The target was agglutinin from sordariomyceta.

Target sequence: MGFKGVGTYEIVPYQAPSLNLNAWEGKLEPGAVVRTYTRGDKPSDNAKWQVALVAGSGDSAEYLIINVHSGYFLTATKENHIVSTPQISPTDPSARWTIKPATTHQYEVFTINNKVSELGQLTVKDYSTHSGADVLSASAKTADNQKWYFDAK

Starting minibinder sequence: NPTVEEIVENFRPYMREYVKEGKTGPQEKVMEEFLSQYPGLSEEEKEEIKDKLIPIFFEFFFDR

Computed backbone of the complex, before any changes:
Amino acid sequence: MGFKGVGTYEIVPYQAPSLNLNAWEGKLEPGAVVRTYTRGDKPSDNAKWQVALVAGSGDSAEYLIINVHSGYFLTATKENHIVSTPQISPTDPSARWTIKPATTHQYEVFTINNKVSELGQLTVKDYSTHSGADVLSASAKTADNQKWYFDAK
Amino acid sequence: NPTVEEIVENFRPYMREYVKEGKTGPQEKVMEEFLSQYPGLSEEEKEEIKDKLIPIFFEFFFDR
């Protein structure tokens, strides 16, 4: 349990560990919305994310976060939406993330930080603990809705 | 007065019921709610016990 670098994970909100990060796949269109969703006994491919190292090491390592179902990249937009997109170059900074320990307890909890510092951190909208909550990017605030577990799959 | 070990093991049936009721929440708040049943604990004792509750919390939400 915990972030161990390259691998496949469910990405789970700290505030609601019954949920996961999910690429909402009613349609296989570019820009599919990313939301929280209820974890089942076995996660669907929409809820699995391949974390791939693309540069650096340690806390400075830059990753792509790739949806197992679509192959699309977790990406932040200038409007602070979180989407999965098939057309983003792996060198596009809005699709690159650093993953750093949060400062609350020892291990197990992380922030997910966009390489474009202005876009901020992966954040559950409105501190929601309900399935289907929007996920967006927002300025870092040491906030519980910006904290995530990584559950290797 | 229950022992630390007894308090820690009481967290298992607490979490079983918590999950059965469909509840979810951040680990710190769930542990604080549980420990509120033991008003005689100092803040230092609560922090020590929380370190032992964390693995149990993860058993209920995460695969091993």

All structures and binding outcomes here were computed predictions, and none was measured experimentally.

The first variant combined Thr24Tyr, Gln27Trp and Phe58Tyr. Binder loop residue Thr24 had touched target Ala16 and hydrogen-bonded to Ser18. Binder Gln27 had touched target Tyr14 and hydrogen-bonded to Tyr149, which binder Phe58 also contacted. The prediction was a large loss in affinity. No reliable pose emerged, possibly because bulky rings had replaced two hydrogen-bonding side chains.

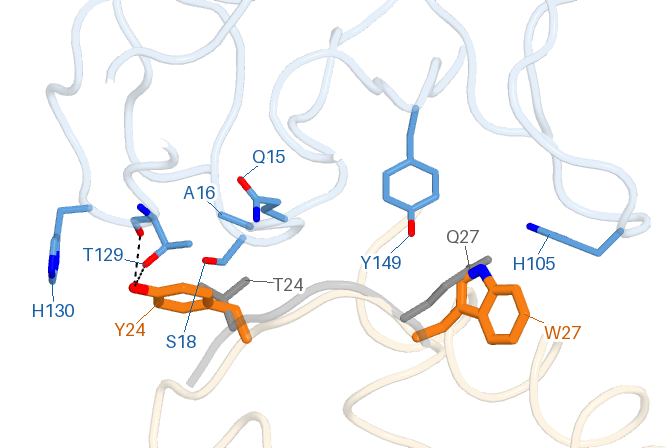
Thr24Tyr and Gln27Trp, with old side chains gray, new ones orange and target residues, including Ala16, Ser18 and Tyr149, blue. Here and below, any dashes link polar atoms that lie close in one sampled model; the text follows the consensus of the predictions, so the two can differ.

The starting design remained the parent sequence for Asp51His, Phe61Leu and Phe62Asn. In binder helix 3, Asp51 had grazed target Gln106, while Phe61 had rested on target Pro17 and Ser18, its backbone hydrogen-bonded to Arg39. Binder Phe62, just beyond the helix, had contacted target Met1, Val12, Pro17, Arg39, Tyr149 and Asp151. This variant was predicted to bind far less tightly. Its placement was uncertain, plausibly because a partly hydrophobic patch had lost its aromatic cover.

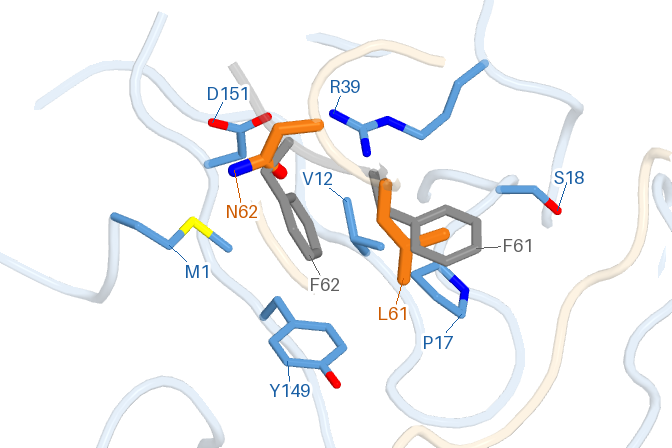
Phe62Asn and Phe61Leu laid onto the parent's pose, near target Val12, Pro17 and Arg39.

Next came Thr24Leu, Pro26Ser and Phe58Lys. Binder Thr24 had hydrogen-bonded to target Ser18, its loop neighbor Pro26 had lain against target Tyr14 and Gln15, and Phe58 had met target Tyr149. Predicted binding dropped sharply. The complex was poorly defined, perhaps because leucine's side chain cannot hydrogen-bond and lysine brought charge to a packing position.

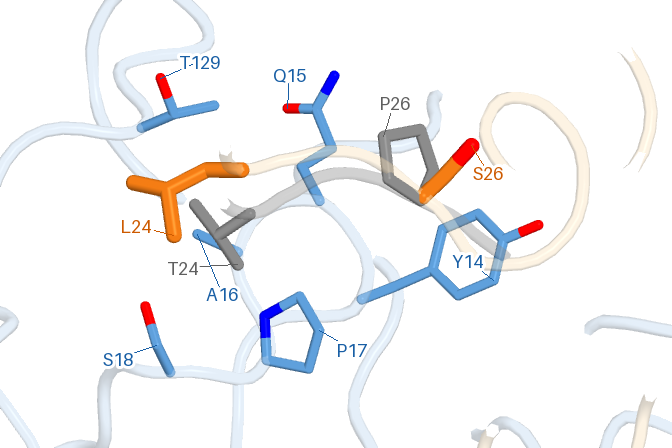
Thr24Leu and Pro26Ser beside target Tyr14, Gln15 and Ser18.

Gly25Gln, Phe58Ser and Asp63Glu changed a loop glycine that had brushed target Tyr14, Gln15 and Pro17, the ring against target Tyr149, and an aspartate without a steady partner. Modelled binding was much worse than the parent's. With no dependable pose, the cause was unclear, though losing the ring's packing or glycine's backbone freedom could have contributed.

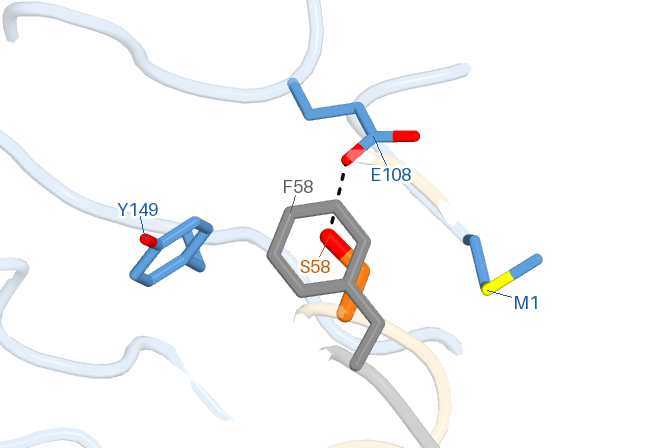
Phe58Ser near target Met1, Glu108 and Tyr149.

Another variant carried Pro26Ala, Glu28Pro and Phe58Met. The old proline had contacted target Tyr14 and Gln15, the helix 2 glutamate had skimmed target Tyr14 and His105, and the helix 3 phenylalanine had leaned on target Tyr149. The result was a large computed gain in affinity, and this became the parent sequence.

Binder Ala26 kept the Tyr14 contact and formed a backbone-to-backbone hydrogen bond with target Gln15, conceivably using the amide hydrogen that proline lacks. Binder Pro28 settled against target Tyr14 as binder Gln27 left it, and the flexible Met58 reached target Met1, Tyr107 and Tyr149. Any of the three mutations could have helped.

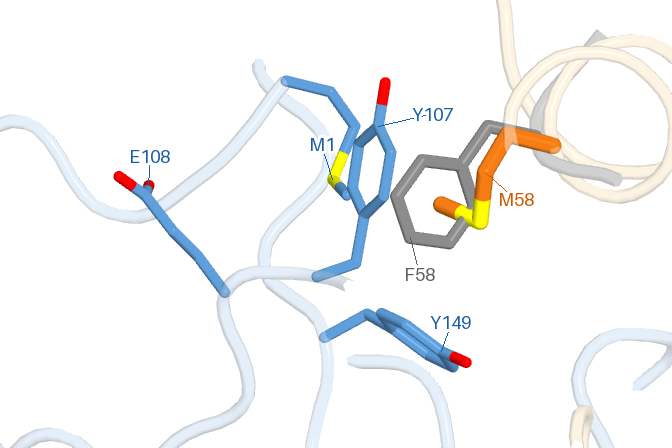
Phe58Met among target Met1, Tyr107 and Tyr149.

Gln27Arg, Phe61Trp and Phe62Asp followed. In this parent, binder Gln27 hydrogen-bonded to target Gln106, while the phenylalanines still covered the area around target Val12, Pro17 and Arg39. The variant was expected to bind much less tightly. It could not be placed reliably; one possible problem was an aspartate facing nonpolar surface and the like-charged target Asp151.

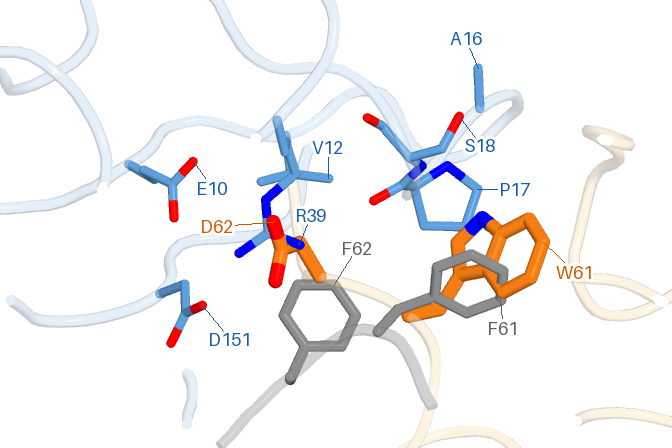
Phe62Asp and Phe61Trp overlaid on the parent's pose, near target Val12, Pro17, Arg39 and Asp151.

Gly25Ser, Gln27Ala and Met31Glu altered the binder's loop and helix 2. The glycine had lightly touched target Tyr14, Gln15 and Pro17, the glutamine had hydrogen-bonded to target Gln106, and the methionine had made no lasting contact. Predicted binding rose, and all three mutations joined the parent sequence.

Binder Ser25 remained peripheral, but Ala27 and Glu31 both packed against target Tyr107, with Glu31 also hydrogen-bonding to it. Elsewhere, binder Pro28 gained contact with target His105, binder Phe57 with target Tyr107, and binder Asp51 hydrogen-bonded to target Gln106. A small side chain paired with an acceptor for the tyrosine hydroxyl may have allowed a closer fit.

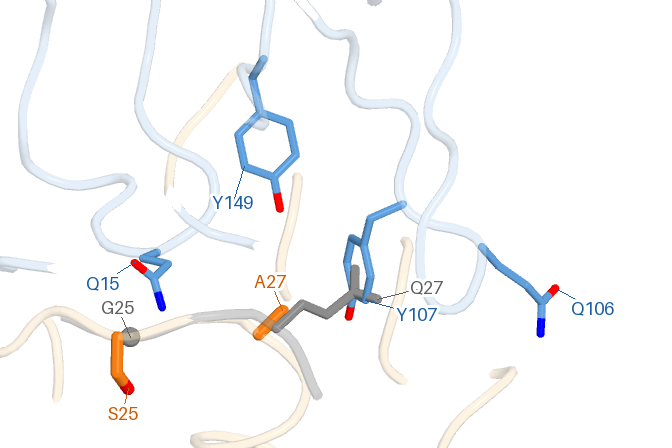
Gln27Ala and Gly25Ser with target Gln15, Gln106 and Tyr107.

Ser36Thr, Leu53Met and Asp63Glu involved two helical positions with no steady target contact and a tail residue that had grazed target Met1. Computed binding was worse than that of the parent sequence. Binder Met53 just reached target Tyr107, Thr36 and Glu63 had no stable partners, and binder Pro28 lost target His105. These small shifts did not clearly explain the decline.

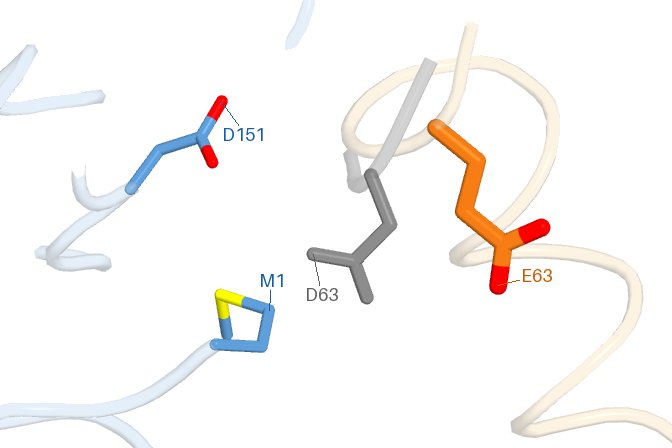
Asp63Glu near target Met1 and Asp151.

In the variant with Arg16Lys, Ile49Leu and Ile54Val, only the last site had been engaged, with Ile54 of helix 3 lying against target Gln106 and Tyr107. The calculation gave a loss in affinity. Binder Val54 retained only Tyr107, binder Met58 lost target Met1, and the other two sites stayed unengaged. Valine's shorter reach was a plausible cause, though it was not tested alone.

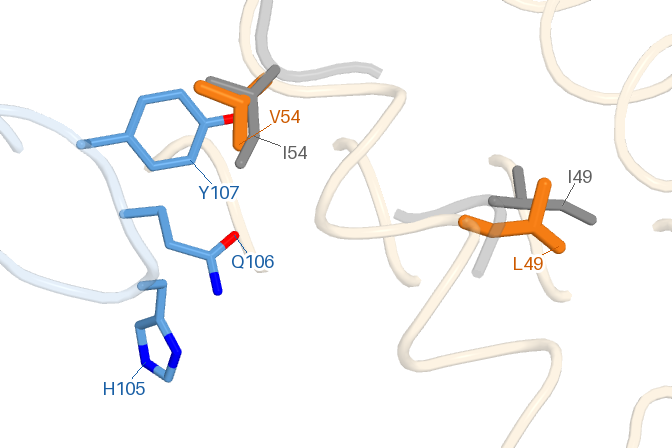
Ile54Val and Ile49Leu with target His105, Gln106 and Tyr107.

Ala26Leu, Pro28Phe and Phe62Trp were then tried together. The alanine had engaged target Tyr14 and Gln15, the proline target Tyr14 and His105, and the phenylalanine target Met1, Val12, Tyr149 and Asp151. The variant was modelled as binding far less tightly. No convincing pose was found, and since all three side chains grew, crowding seemed possible.

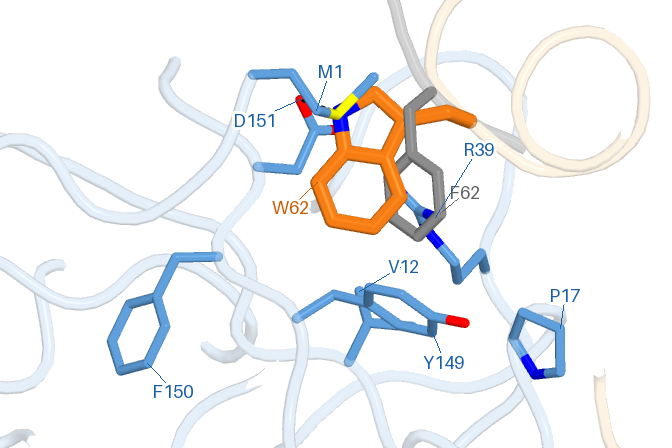
Phe62Trp among target Met1, Val12, Tyr149 and Asp151.

Pro13Ser, Lys23Arg and Leu53Met changed two helical residues without steady contacts and a loop lysine that had brushed target Ser18. Predicted binding stayed about level, and the parent sequence was kept. Binder Ser13 and Arg23 had no lasting partners, while Met53 grazed target Tyr107. These sites appeared tolerant, which also suggested that Leu53Met alone had not caused the earlier decline.

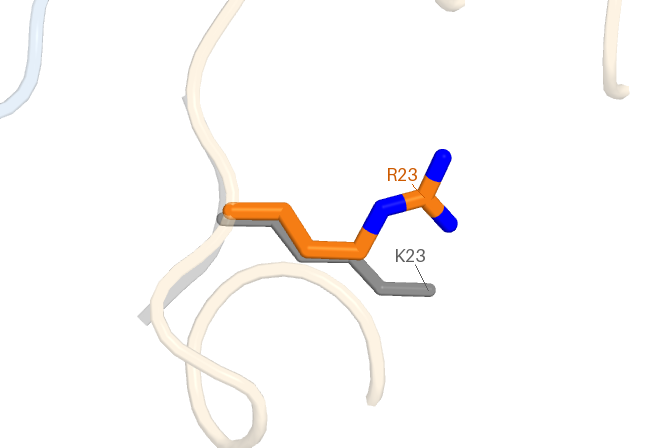
Lys23Arg, with no target residue close enough to draw.

The next mutations were Ala26Leu, Phe61Tyr and Asp63Leu. The alanine had sat against target Tyr14 and bonded to the Gln15 backbone, the phenylalanine had engaged target Pro17, Ser18 and Arg39, and the aspartate had skimmed target Met1. Expected binding was far worse than the parent's. The pose was unresolved, as with the previous Leu26 variant, hinting at limited room there, although the added tyrosine hydroxyl could also have mattered.

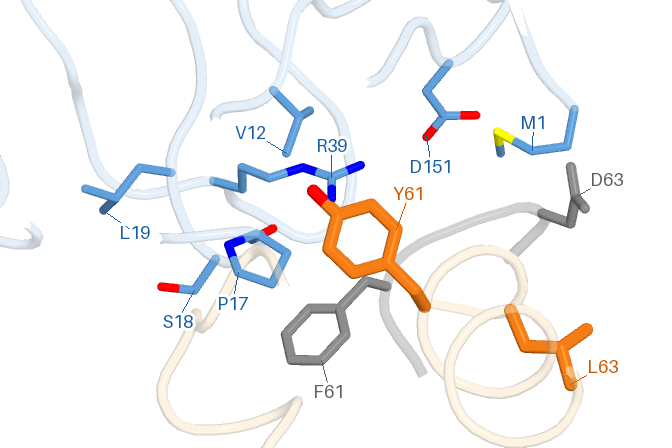
Phe61Tyr and Asp63Leu laid onto the parent's pose, near target Met1, Pro17, Ser18 and Arg39.

Ala27Ile, Glu31Ala and Arg64Lys replaced two partners of target Tyr107 and a terminal arginine near the like-charged target Arg39. A large loss in affinity was predicted. Binder Ile27 still touched Tyr107, but Ala31 and Lys64 made no steady contacts. The binder's Pro28, Asp51 and Phe57 also lost their respective links to target His105, Gln106 and Tyr107. Those links had arrived with Ala27 and Glu31, suggesting that one or both supported the surrounding fit.

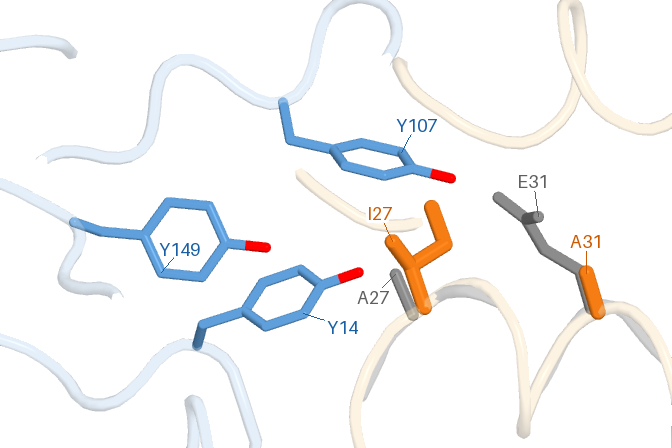
Ala27Ile and Glu31Ala beside target Tyr14, Tyr107 and Tyr149.

Ile54Met, Phe61Glu and Phe62Trp affected the isoleucine against target Gln106 and Tyr107, the ring over target Pro17 and Ser18, and the ring by target Val12 and Tyr149. This variant was computed to bind much less tightly. No trustworthy pose remained; glutamate may have suited the nonpolar proline surface poorly, and tryptophan may have been too large.

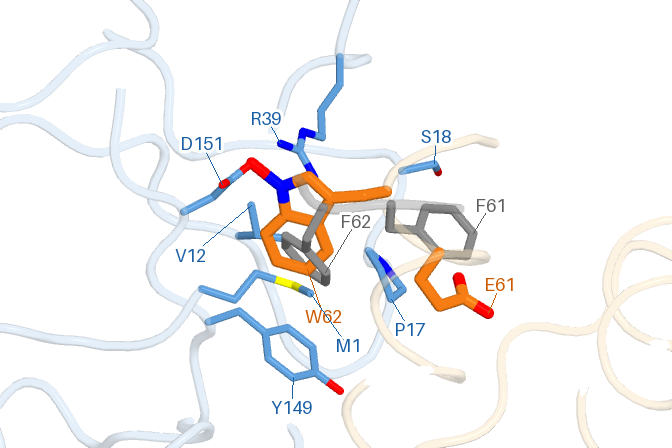
Phe62Trp and Phe61Glu near target Val12, Pro17, Arg39 and Tyr149.

Ala27Gln, Ile54Leu and Phe62His changed two residues contacting target Tyr107, along with the ring against target Met1, Val12, Tyr149 and Asp151. Modelled binding fell steeply. The new contacts could not be established, but restoring glutamine, moving the side-chain branch and introducing a more polar ring could each have disturbed packing.

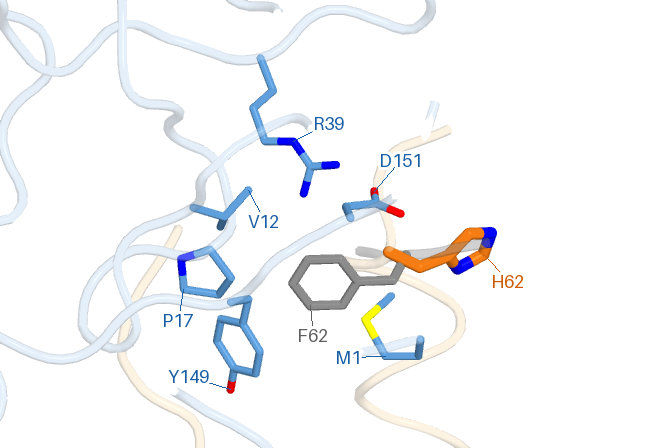
Phe62His overlaid on the parent's pose, near target Met1, Val12 and Tyr149.

Ala26Gly, Ala27Tyr and Met58Ala replaced the alanine at target Tyr14 and Gln15, the alanine at target Tyr107, and the methionine spanning target Met1, Tyr107 and Tyr149. Predicted binding was much worse than that of the parent sequence. The binder had no well-defined placement, perhaps reflecting a looser loop, crowding at position 27 or lost packing at position 58.

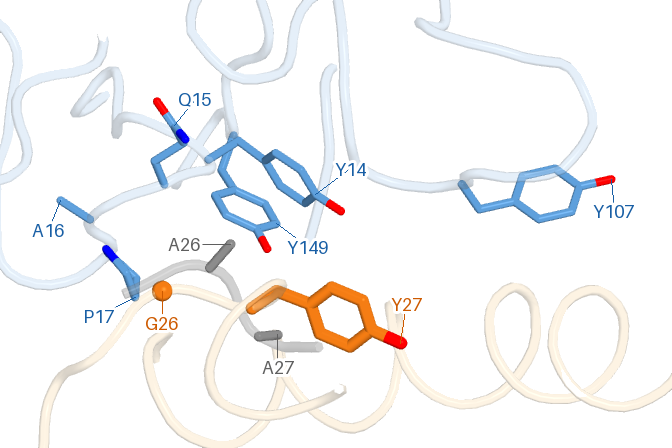
Ala26Gly and Ala27Tyr with target Tyr14, Gln15 and Tyr107.

The best design overall carried Gly25Ser, Pro26Ala, Gln27Ala, Glu28Pro, Met31Glu and Phe58Met. It had a confidently modelled interface and was predicted to bind far better than the start.

Final sequence: NPTVEEIVENFRPYMREYVKEGKTSAAPKVEEEFLSQYPGLSEEEKEEIKDKLIPIFMEFFFDR

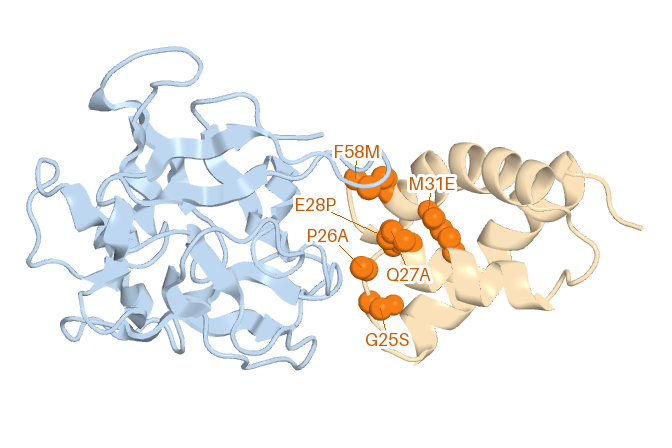
The whole final complex, with the target pale blue, the binder pale orange and side chains differing from the start as orange spheres.

The predictions favored a binder with compact residues along target Tyr14 to Ser18: Thr24 for hydrogen bonds, Ala26 for backbone pairing and Pro28 for packing. Around target Tyr107, they favored a small Ala27, a hydrogen-bond acceptor in Glu31, and hydrophobic Ile54, Phe57 and Met58, with binder Asp51 bonding to target Gln106. Phenylalanines at binder positions 61 and 62 covered the patch around target Pro17, Val12 and Tyr149, and every variant replacing either fared far worse. The predictions also disfavored bulky residues at binder positions 26 and 27, losing Glu31, reshaping Ile54, and small or charged residues at 58. Because mutations always came in threes, each of these preferences remained an inference from combinations.